# Designing a minibinder against 7,8-dihydroneopterin aldolase

The target, 7,8-dihydroneopterin aldolase from an Actinomycetes bacterium: MDRITIRGLVARTSVGVSTEERARPQTVVIDIVIEADLAPAGRSDDLADTISYSEVTAEVAGLVASSSASLLEHLAERIATELLARHDARNVVVEIGKEPPPVPQDVAGISVRIERPGAPEV

The starting binder, an 81-residue miniprotein: GIISYEEITEDMFPLMFAEIEREGLPSLYFVGVLDKDGNFYTAELTKEQFEDIYKDFKKNKSEIISFFEKYDIDLEEVYKQ

This is the structural model for those sequences.
């Protein structure tokens, strides 16, 4: 069983498509673990195998960039759901934290961590 | 396409790091950026490069551009087809 670990995807929240709107960052850091049976490392010229790794990373980046990040729980659930559905994954763990805003010292950073198993083996 | 580190701009976000663990094989390491039009560019890193860039996320995005320059990293566009 192979494991894809995405460590420290850093994104800024964006609600608009304009360059000016991207200048208002609210930073999130995302860690993801995907457990799946990937194709054996054989087909270096097999575009499907290459797409499997690159497609996962591109999917996650795209979901984060296009989402309203006001509800971290929903973003984490959406990422997990998409990864389970698209990659026949056996298990997915998603953790999302915000870089802390200027808040009182007694408030730690806010994060969400979920784990979602895939369909049972038949 | 391919882009060089000299073509990476401050509006290329989000940044992503990926480690791929494979049973019985060495891990693969990647970094990637998304441009303003939604195109994703990625490069494979050595383990040492991955750990160097991953150490400190508190720096602004100019630090990440310096990482690409430091290691002379070229990024390849991901194609879906």
């Amino acid at each position: 069983m192979d494991r894809i670990t995405i460590r420290g995807l850093v994104a800024r929240t964006s609600v608009g498509v304009s360059t000016e709107e991207r200048a208002r960052p609210q930073t999130v850091v995302i860690d993801i673990v995907i457990e799946a049976d990937l194709a054996p490392a054989g087909r270096s010229d097999d575009l499907a195998d290459t797409i499997s790794y690159s497609e996962v990373t591109a999917e996650v980046a795209g979901l984060v960039a296009s989402s309203s990040a006001s509800l971290l729980e929903h973003l984490a659930e959406r990422i997990a759901t998409e990864l389970l559905a698209r990659h026949d994954a056996r298990n997915v763990v998603v953790e999302i934290g915000k870089e802390p805003p200027p808040v009182p010292q007694d408030v730690a950073g806010i994060s969400v961590r979920i784990e979602r198993p895939g369909a049972p083996e038949v | 396409g391919i882009i060089s580190y000299e073509e990476i701009t401050e509006d290329m976000f989000p940044l992503m790091f990926a480690e791929i663990e494979r049973e019985g094989l060495p891990s693969l390491y990647f970094v990637g950026v998304l441009d303003k039009d939604g195109n994703f560019y990625t490069a494979e890193l050595t383990k040492e490069q991955f750990e160097d860039i991953y150490k400190d996320f508190k720096k602004n995005k100019s630090e990440i551009i310096s990482f690409f320059e430091k290691y002379d990293i070229d990024l390849e566009e991901v194609y879906k087809q």

The site centres on a target strand running from Arg3 to Arg12, beside a helix carrying Tyr53, Thr57 and Ala61. The binder's first strand pairs with that strand, with backbone hydrogen bonds from binder Leu15, Phe17, Glu19 and Glu21 to target Val10, Arg7, Thr5 and Arg3, respectively.

All structures and binding effects here come from computation, not from experiment. Each mutant is compared with the parent, the best design so far, which stays unless a replacement is stated. Substitutions always refer to the binder.

## The pairing strand and its surroundings

What happens with glutamine in place of Leu15 and histidine in place of Glu23? The mutant ranks far worse, with no reliable docking position. In the parent these residues bracket the pairing, bonding to the backbone of target Val10 and Met1. Either substitution could be responsible.

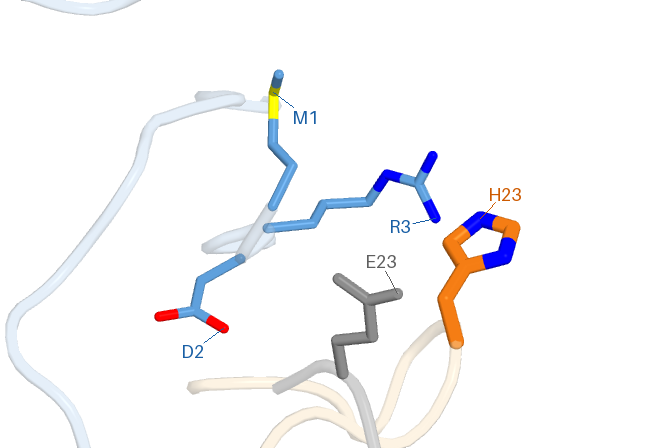
Histidine in place of Glu23, laid onto the parent's pose by target Met1, Asp2 and Arg3, with the old side chain gray, the new orange and the target blue. The close-ups each come from a single predicted structure, whose polar contacts are dashed; the text counts only contacts that most of the models share.

How about phenylalanine in place of Ile20, arginine in place of Tyr54 and isoleucine in place of Phe57? The modelled interaction gets weaker, and its geometry is uncertain. Binder Ile20 packs against target Ile4 and Tyr53, where a ring may fit poorly. Binder Tyr54 rests on target Arg7, which could repel an arginine.

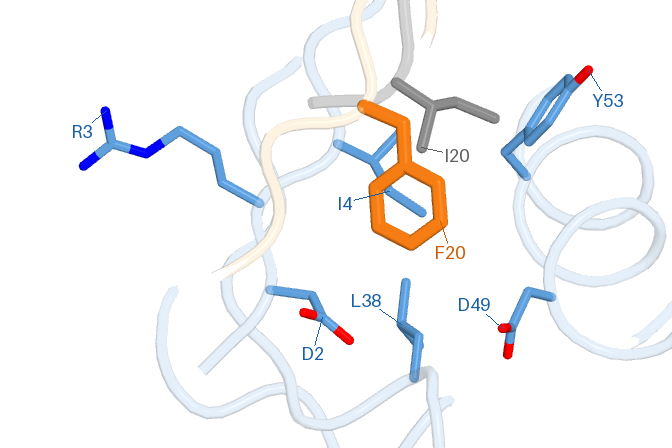
Phenylalanine in place of Ile20, near target Ile4 and Tyr53.

What of leucine in place of Glu19, lysine in place of Arg22 and arginine in place of Tyr54? This mutant comes out far behind in the prediction and finds no settled pose. Leucine cannot keep binder Glu19's salt bridge to target Arg7, and position 54 again brings positive charge nearby, so electrostatics may contribute.

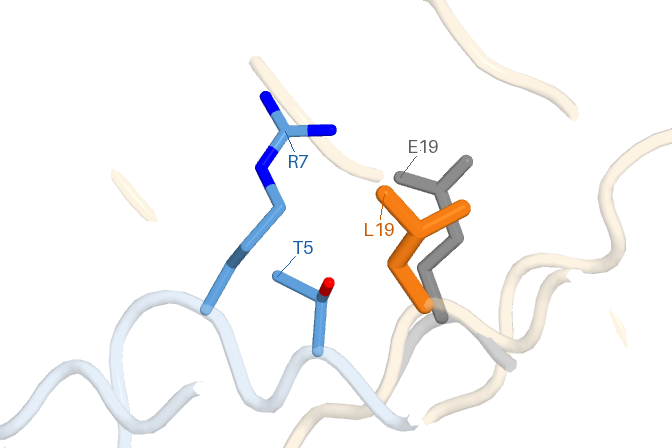
Leucine in place of Glu19, overlaid on the parent's pose by target Thr5 and Arg7.

How do glutamate in place of Asp11 and tyrosine in place of Phe50 fare? The mutant ranks better and becomes the parent. Position 11 has no lasting target contact and position 50 only grazes target Arg7, before and after, so direct contacts do not explain the gain. The pose shifts, bringing binder Ala18, Phe40 and Thr42 against target Tyr53, while the Leu15 backbone bond and Glu19 salt bridge disappear.

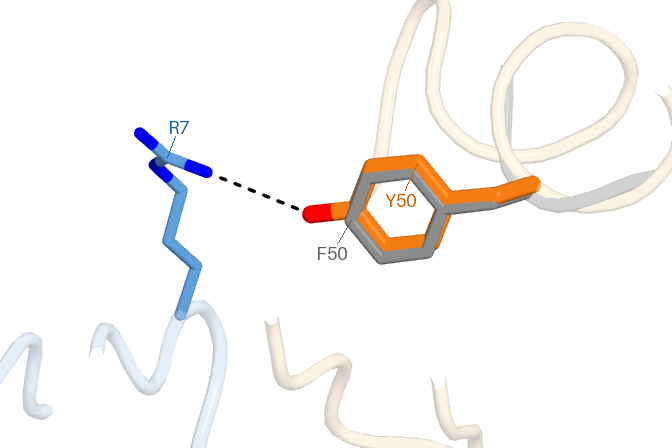
Tyrosine in place of Phe50 near target Arg7, with the old binder laid onto the new pose.

What follows from arginine in place of Leu15, alanine in place of Glu21 and isoleucine in place of Leu34? Together they are predicted to weaken binding. Binder Ala21 keeps the backbone bond to target Arg3 but cannot form the salt bridge. The pose also moves, and binder Pro14 and Met16 lose packing on target Val10 and Leu9, leaving several possible causes.

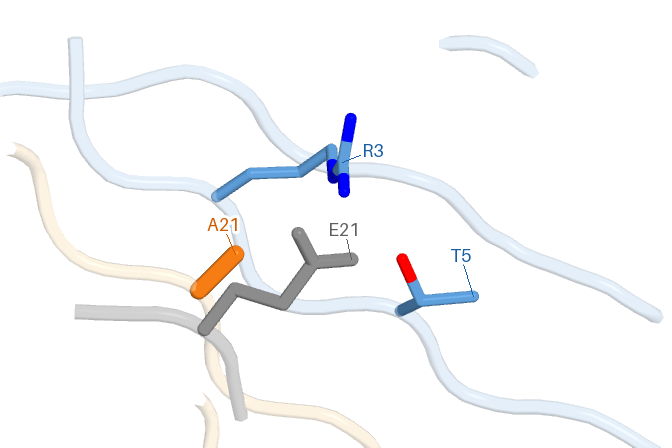
Alanine in place of Glu21, beside target Arg3 and Thr5.

And leucine in place of Glu19 with tyrosine in place of Glu21? The modelled interaction gets much weaker, with no dependable pose. The parent's glutamates pair with target Thr5 and Arg3. Removing both acids plausibly makes the strand a poorer match for an edge bearing arginines.

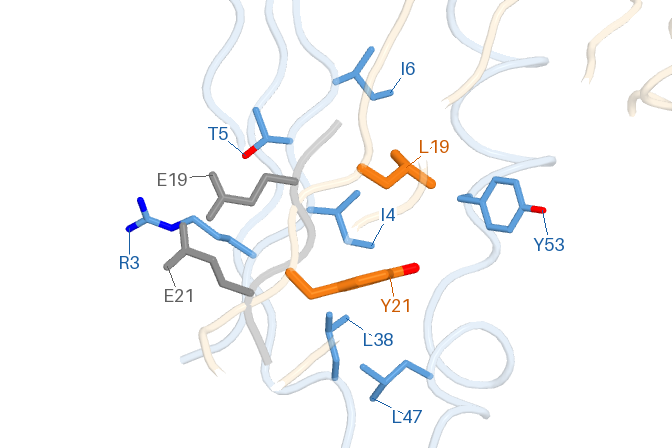
Tyrosine in place of Glu21 and leucine in place of Glu19, along target Arg3 to Ile6.

What about glutamine in place of Leu15, lysine in place of Ile20 and arginine in place of Glu21? The mutant ranks far worse and cannot be placed with confidence. Lysine puts a charge where binder Ile20 packs on target Ile4 and Tyr53, a likely cost, though the substitutions cannot be separated here.

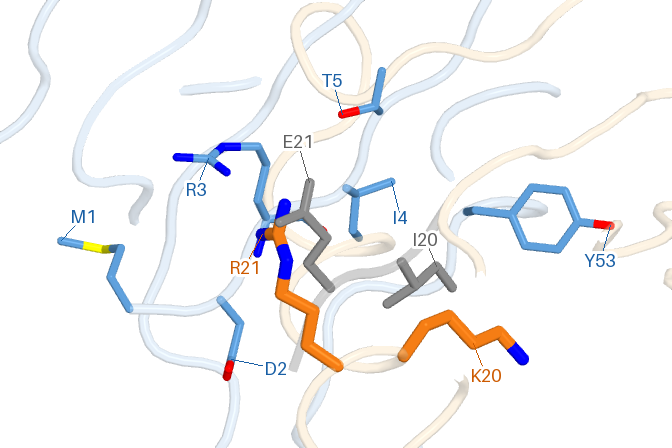
Arginine in place of Glu21 and lysine in place of Ile20, laid onto the parent's pose by target Arg3, Ile4 and Tyr53.

## The loop beside the target's N-terminus

What does leucine in place of both Glu23 and Phe57 do? The pair is predicted to weaken binding greatly, leaving the pose unresolved. Binder Glu23 hydrogen-bonds to target Met1 and Asp2, whereas Phe57 has no stable contact in this parent. The contacts alone do not identify the cause.

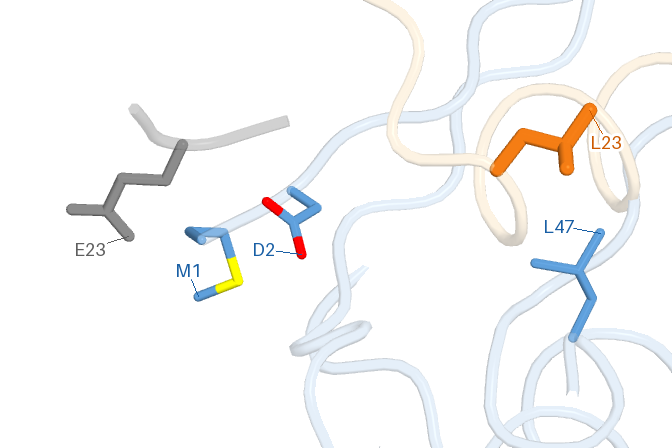
Leucine in place of Glu23, overlaid on the parent's pose near target Met1 and Asp2.

How does the design respond to glutamate in place of Leu25 and serine in place of Asp35? It comes out ahead in the prediction, and both substitutions are carried forward. Neither adds a favorable contact, and binder Glu25 even approaches the like-charged target Asp45. The benefit may be indirect: binder Arg22 now packs on target Asp2 and Leu38 and bonds to the backbone of Ala39.

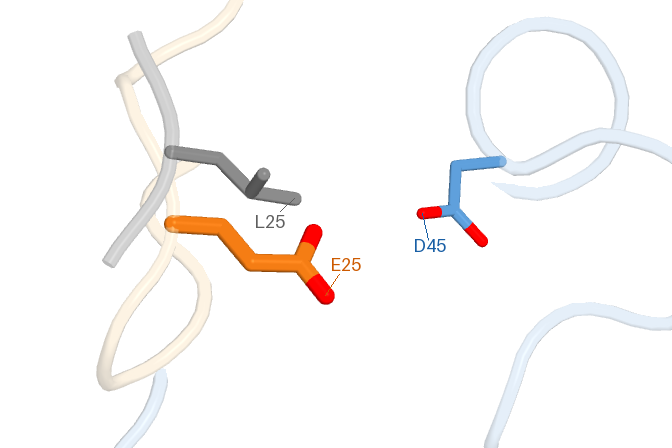
Glutamate in place of Leu25, near target Asp45.

What happens with tryptophan in place of Phe17 and glutamate in place of Arg22? The mutant ranks far worse. It docks differently, with binder residue 17 pairing with target Val10 instead of Arg7. Charge reversal at position 22 removes a salt bridge to target Asp49 and the bond to Ala39, which may help unseat the strand.

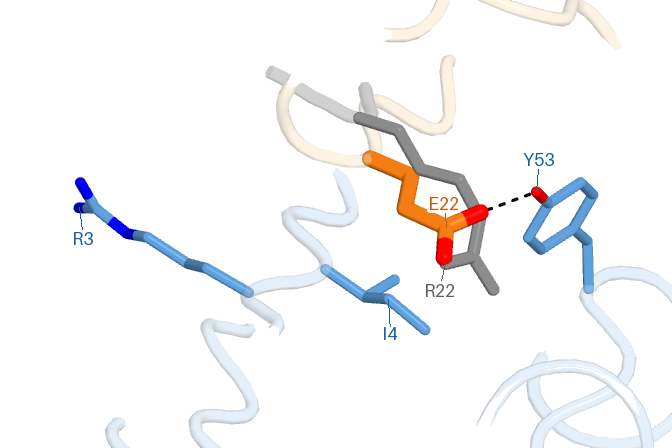
Glutamate in place of Arg22 near target Arg3, Ile4 and Tyr53, with the old binder laid onto the new pose.

What of aspartate in place of Phe17, methionine in place of Leu28 and tyrosine in place of Leu34? Predicted binding gets much weaker, and no clear pose emerges. Aspartate is a poor strand former and may disturb pairing with target Arg7. Binder Leu28's packing on target Asp46 and Asp49 could also suffer.

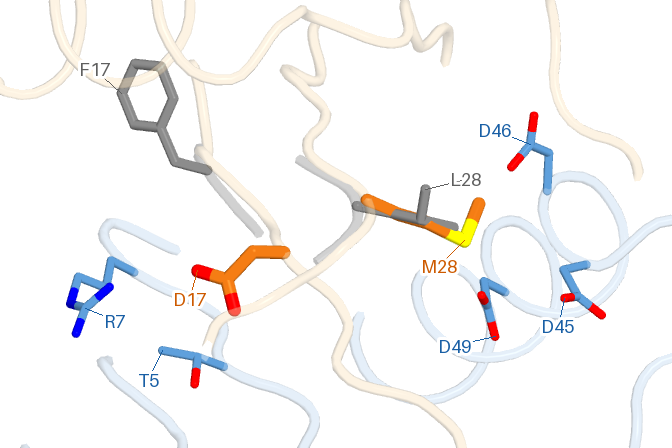
Aspartate in place of Phe17 and methionine in place of Leu28, laid onto the parent's pose by target Arg7, Asp46 and Asp49.

## The binder's helices and neighboring contacts

How do tyrosine in place of Phe30, lysine in place of Ile53 and leucine in place of Lys61 perform? The modelled interaction gets stronger, making this mutant the parent. Binder Tyr30 keeps a ring against target Tyr53, and Lys53 stays off the interface. Binder Leu61 packs on target Val29 and Glu99, where lysine made no lasting contact. As the pose shifts, binder Leu15 and Phe57 re-engage target Val10, and Ile65 meets target Thr27. Added nonpolar packing is a plausible explanation, although no substitution is isolated.

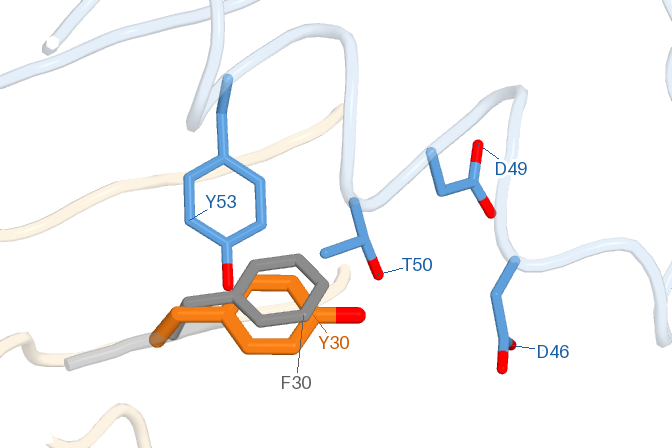
Tyrosine in place of Phe30, near target Asp49, Thr50 and Tyr53.

What about leucine in place of Lys36 and valine in place of Ile73? The ranking is essentially unchanged. Both lie in peripheral loops: position 36 stays clear of the target, and position 73 just brushes target Arg12 with either side chain.

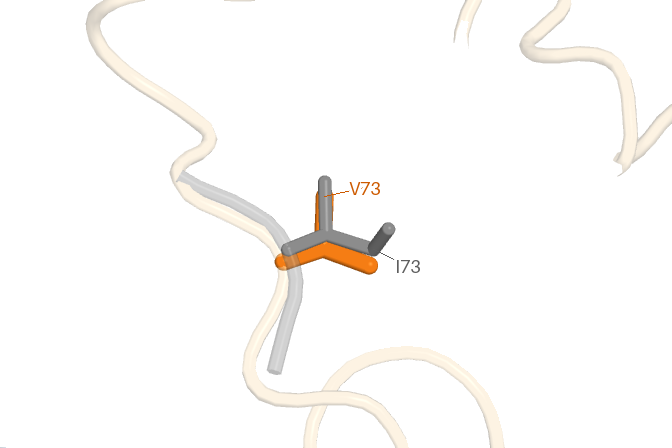
Valine in place of Ile73, with no target residue close enough to draw.

And aspartate in place of Glu25, valine in place of Tyr30 and isoleucine in place of Tyr79? The mutant comes out behind in the prediction. Binder Val30 still touches target Tyr53, but Ile79 loses the tyrosine's packing on target Leu9, Val10 and Ala61 and its hydrogen bond to the Val10 backbone. Binder Leu75 also leaves the target strand. Losing the long, hydroxyl-tipped ring seems the likeliest cause.

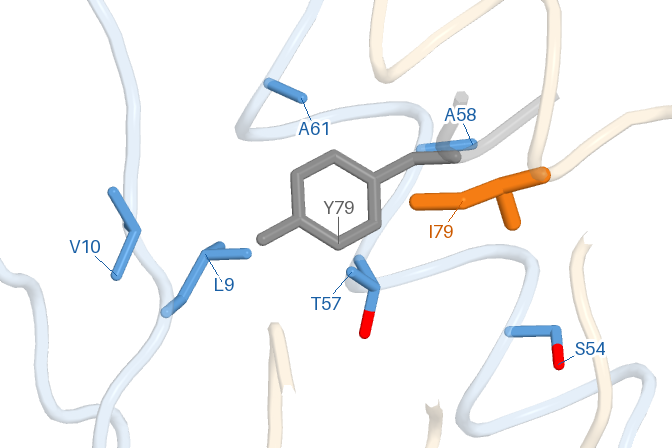
Isoleucine in place of Tyr79, among target Leu9, Val10, Thr57 and Ala61.

What comes of arginine in place of Glu21 and histidine in place of Leu75? Predicted binding stays about level. Binder Arg21 keeps its backbone bond to target Arg3 despite the like charges, so that salt bridge appears dispensable here. Binder His75 retains packing on target Val10 to Arg12 and adds a bond to the Val10 backbone, possibly compensating.

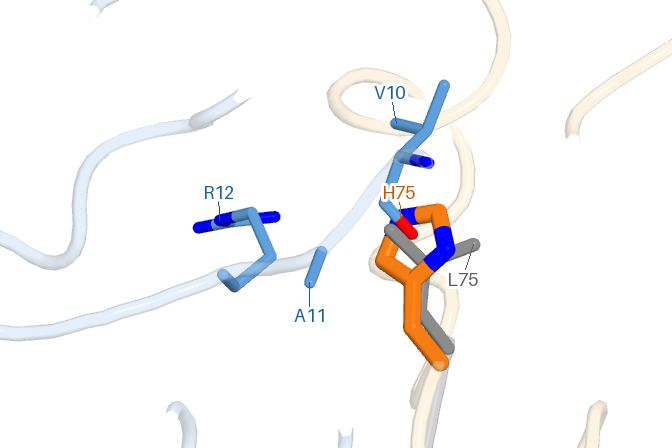
Histidine in place of Leu75, against target Val10, Ala11 and Arg12.

How about glutamate in place of Lys70 with valine in place of Ile73? The mutant ranks about the same. Position 70 remains away from the target, and binder Val73's new backbone hydrogen bond to target Arg12 brings no evident advantage.

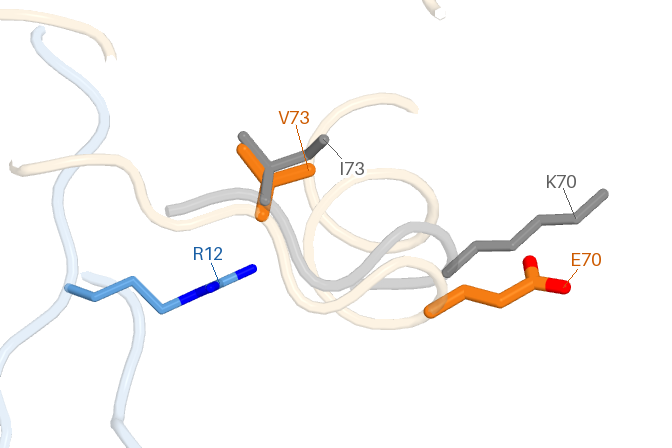
Valine in place of Ile73 and glutamate in place of Lys70, with target Arg12.

What do tryptophan in place of Phe57 and proline in place of Glu69 do? The modelled interaction gets far weaker. Position 57 no longer packs on target Gly8 and Val10, binder Leu61 leaves target Val29 and Glu99, and the Leu15 backbone bond goes as the pose shifts. Proline may distort the helix, or tryptophan may be too bulky.

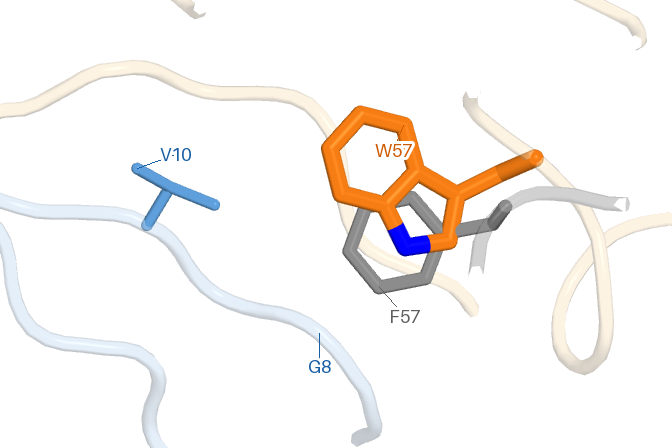
Tryptophan in place of Phe57, near target Gly8 and Val10.

What happens with methionine in place of Glu23 and leucine in place of Ile73? The prediction hardly moves. Binder Met23 trades a hydrogen bond to target Met1 for packing and keeps its backbone bond to target Asp2, while Leu73 only skims target Arg12. Glutamate is evidently not required at position 23 in this parent.

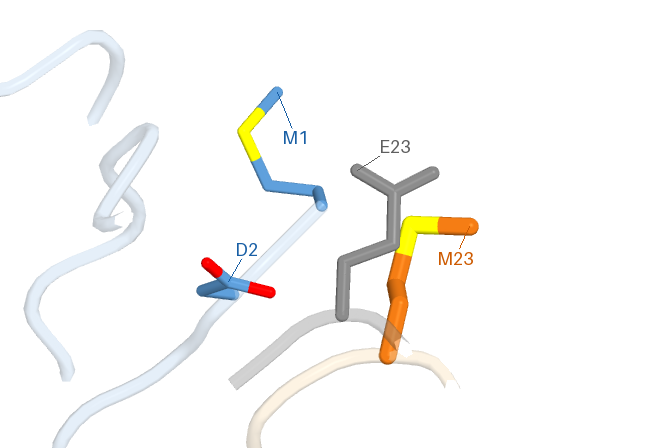
Methionine in place of Glu23, beside target Met1 and Asp2.

What of valine in place of Ala18, alanine in place of Phe57 and aspartate in place of Glu76? Mutant and parent rank about equally. Binder Val18 still packs on target Tyr53, and Asp76 stays against target Ala65 while adding a bond to the Gly62 backbone. Binder Ala57 gives up the ring's contacts, so losing those alone is unlikely to explain the earlier setbacks involving this position.

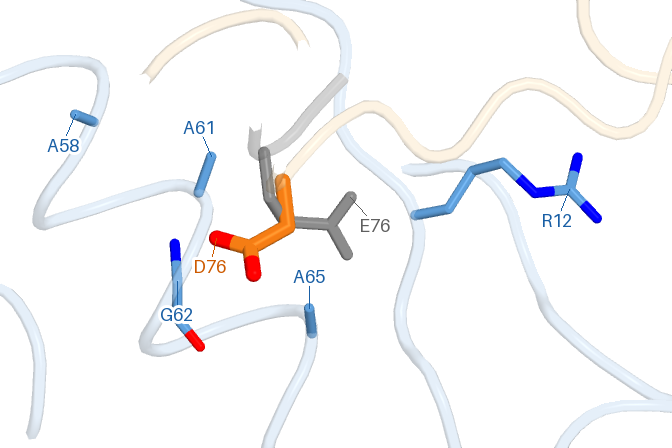
Aspartate in place of Glu76, near target Gly62 and Ala65.

## What the target wants

The best design overall ranks far better than the start and has a confidently predicted interface. It carries Glu11, Glu25, Tyr30, Ser35, Tyr50, Lys53 and Leu61.

Its sequence: GIISYEEITEEMFPLMFAEIEREGEPSLYYVGVLSKDGNFYTAELTKEQYEDKYKDFKKNLSEIISFFEKYDIDLEEVYKQ

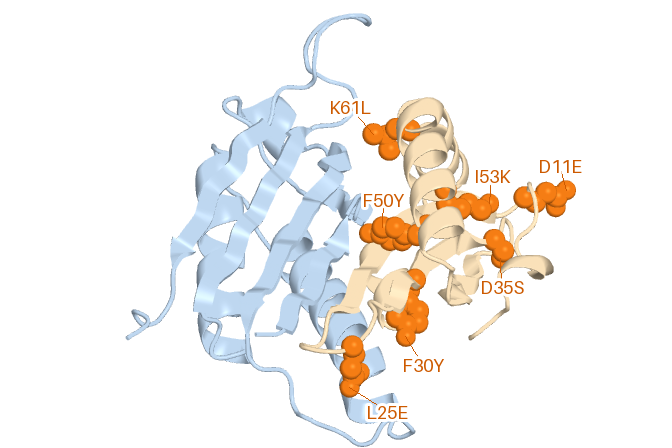
The final complex, with the target pale blue, the binder pale orange and side chains that differ from the start as orange spheres.

The predictions favor a binder strand paired through residues 15, 17, 19 and 21 with the target edge from Val10 to Arg3. They favor keeping Leu15, Phe17 and Glu19, nonpolar Ile20 against target Ile4 and Tyr53, and positive Arg22 near target Asp49. On the binder's helices, they favor Tyr54 against target Arg7, leucine at 61 against target Val29, and tyrosine at 79 to pack and hydrogen-bond at target Val10.

Binder positions 21, 23, 57, 73 and 75 each accept some replacements. The predictions argue against charge at binder position 20, an acid at 17 or 22, arginine at 54, a smaller side chain at 79 and proline at 69. These cautions all come from combined substitutions, so each remains an inference.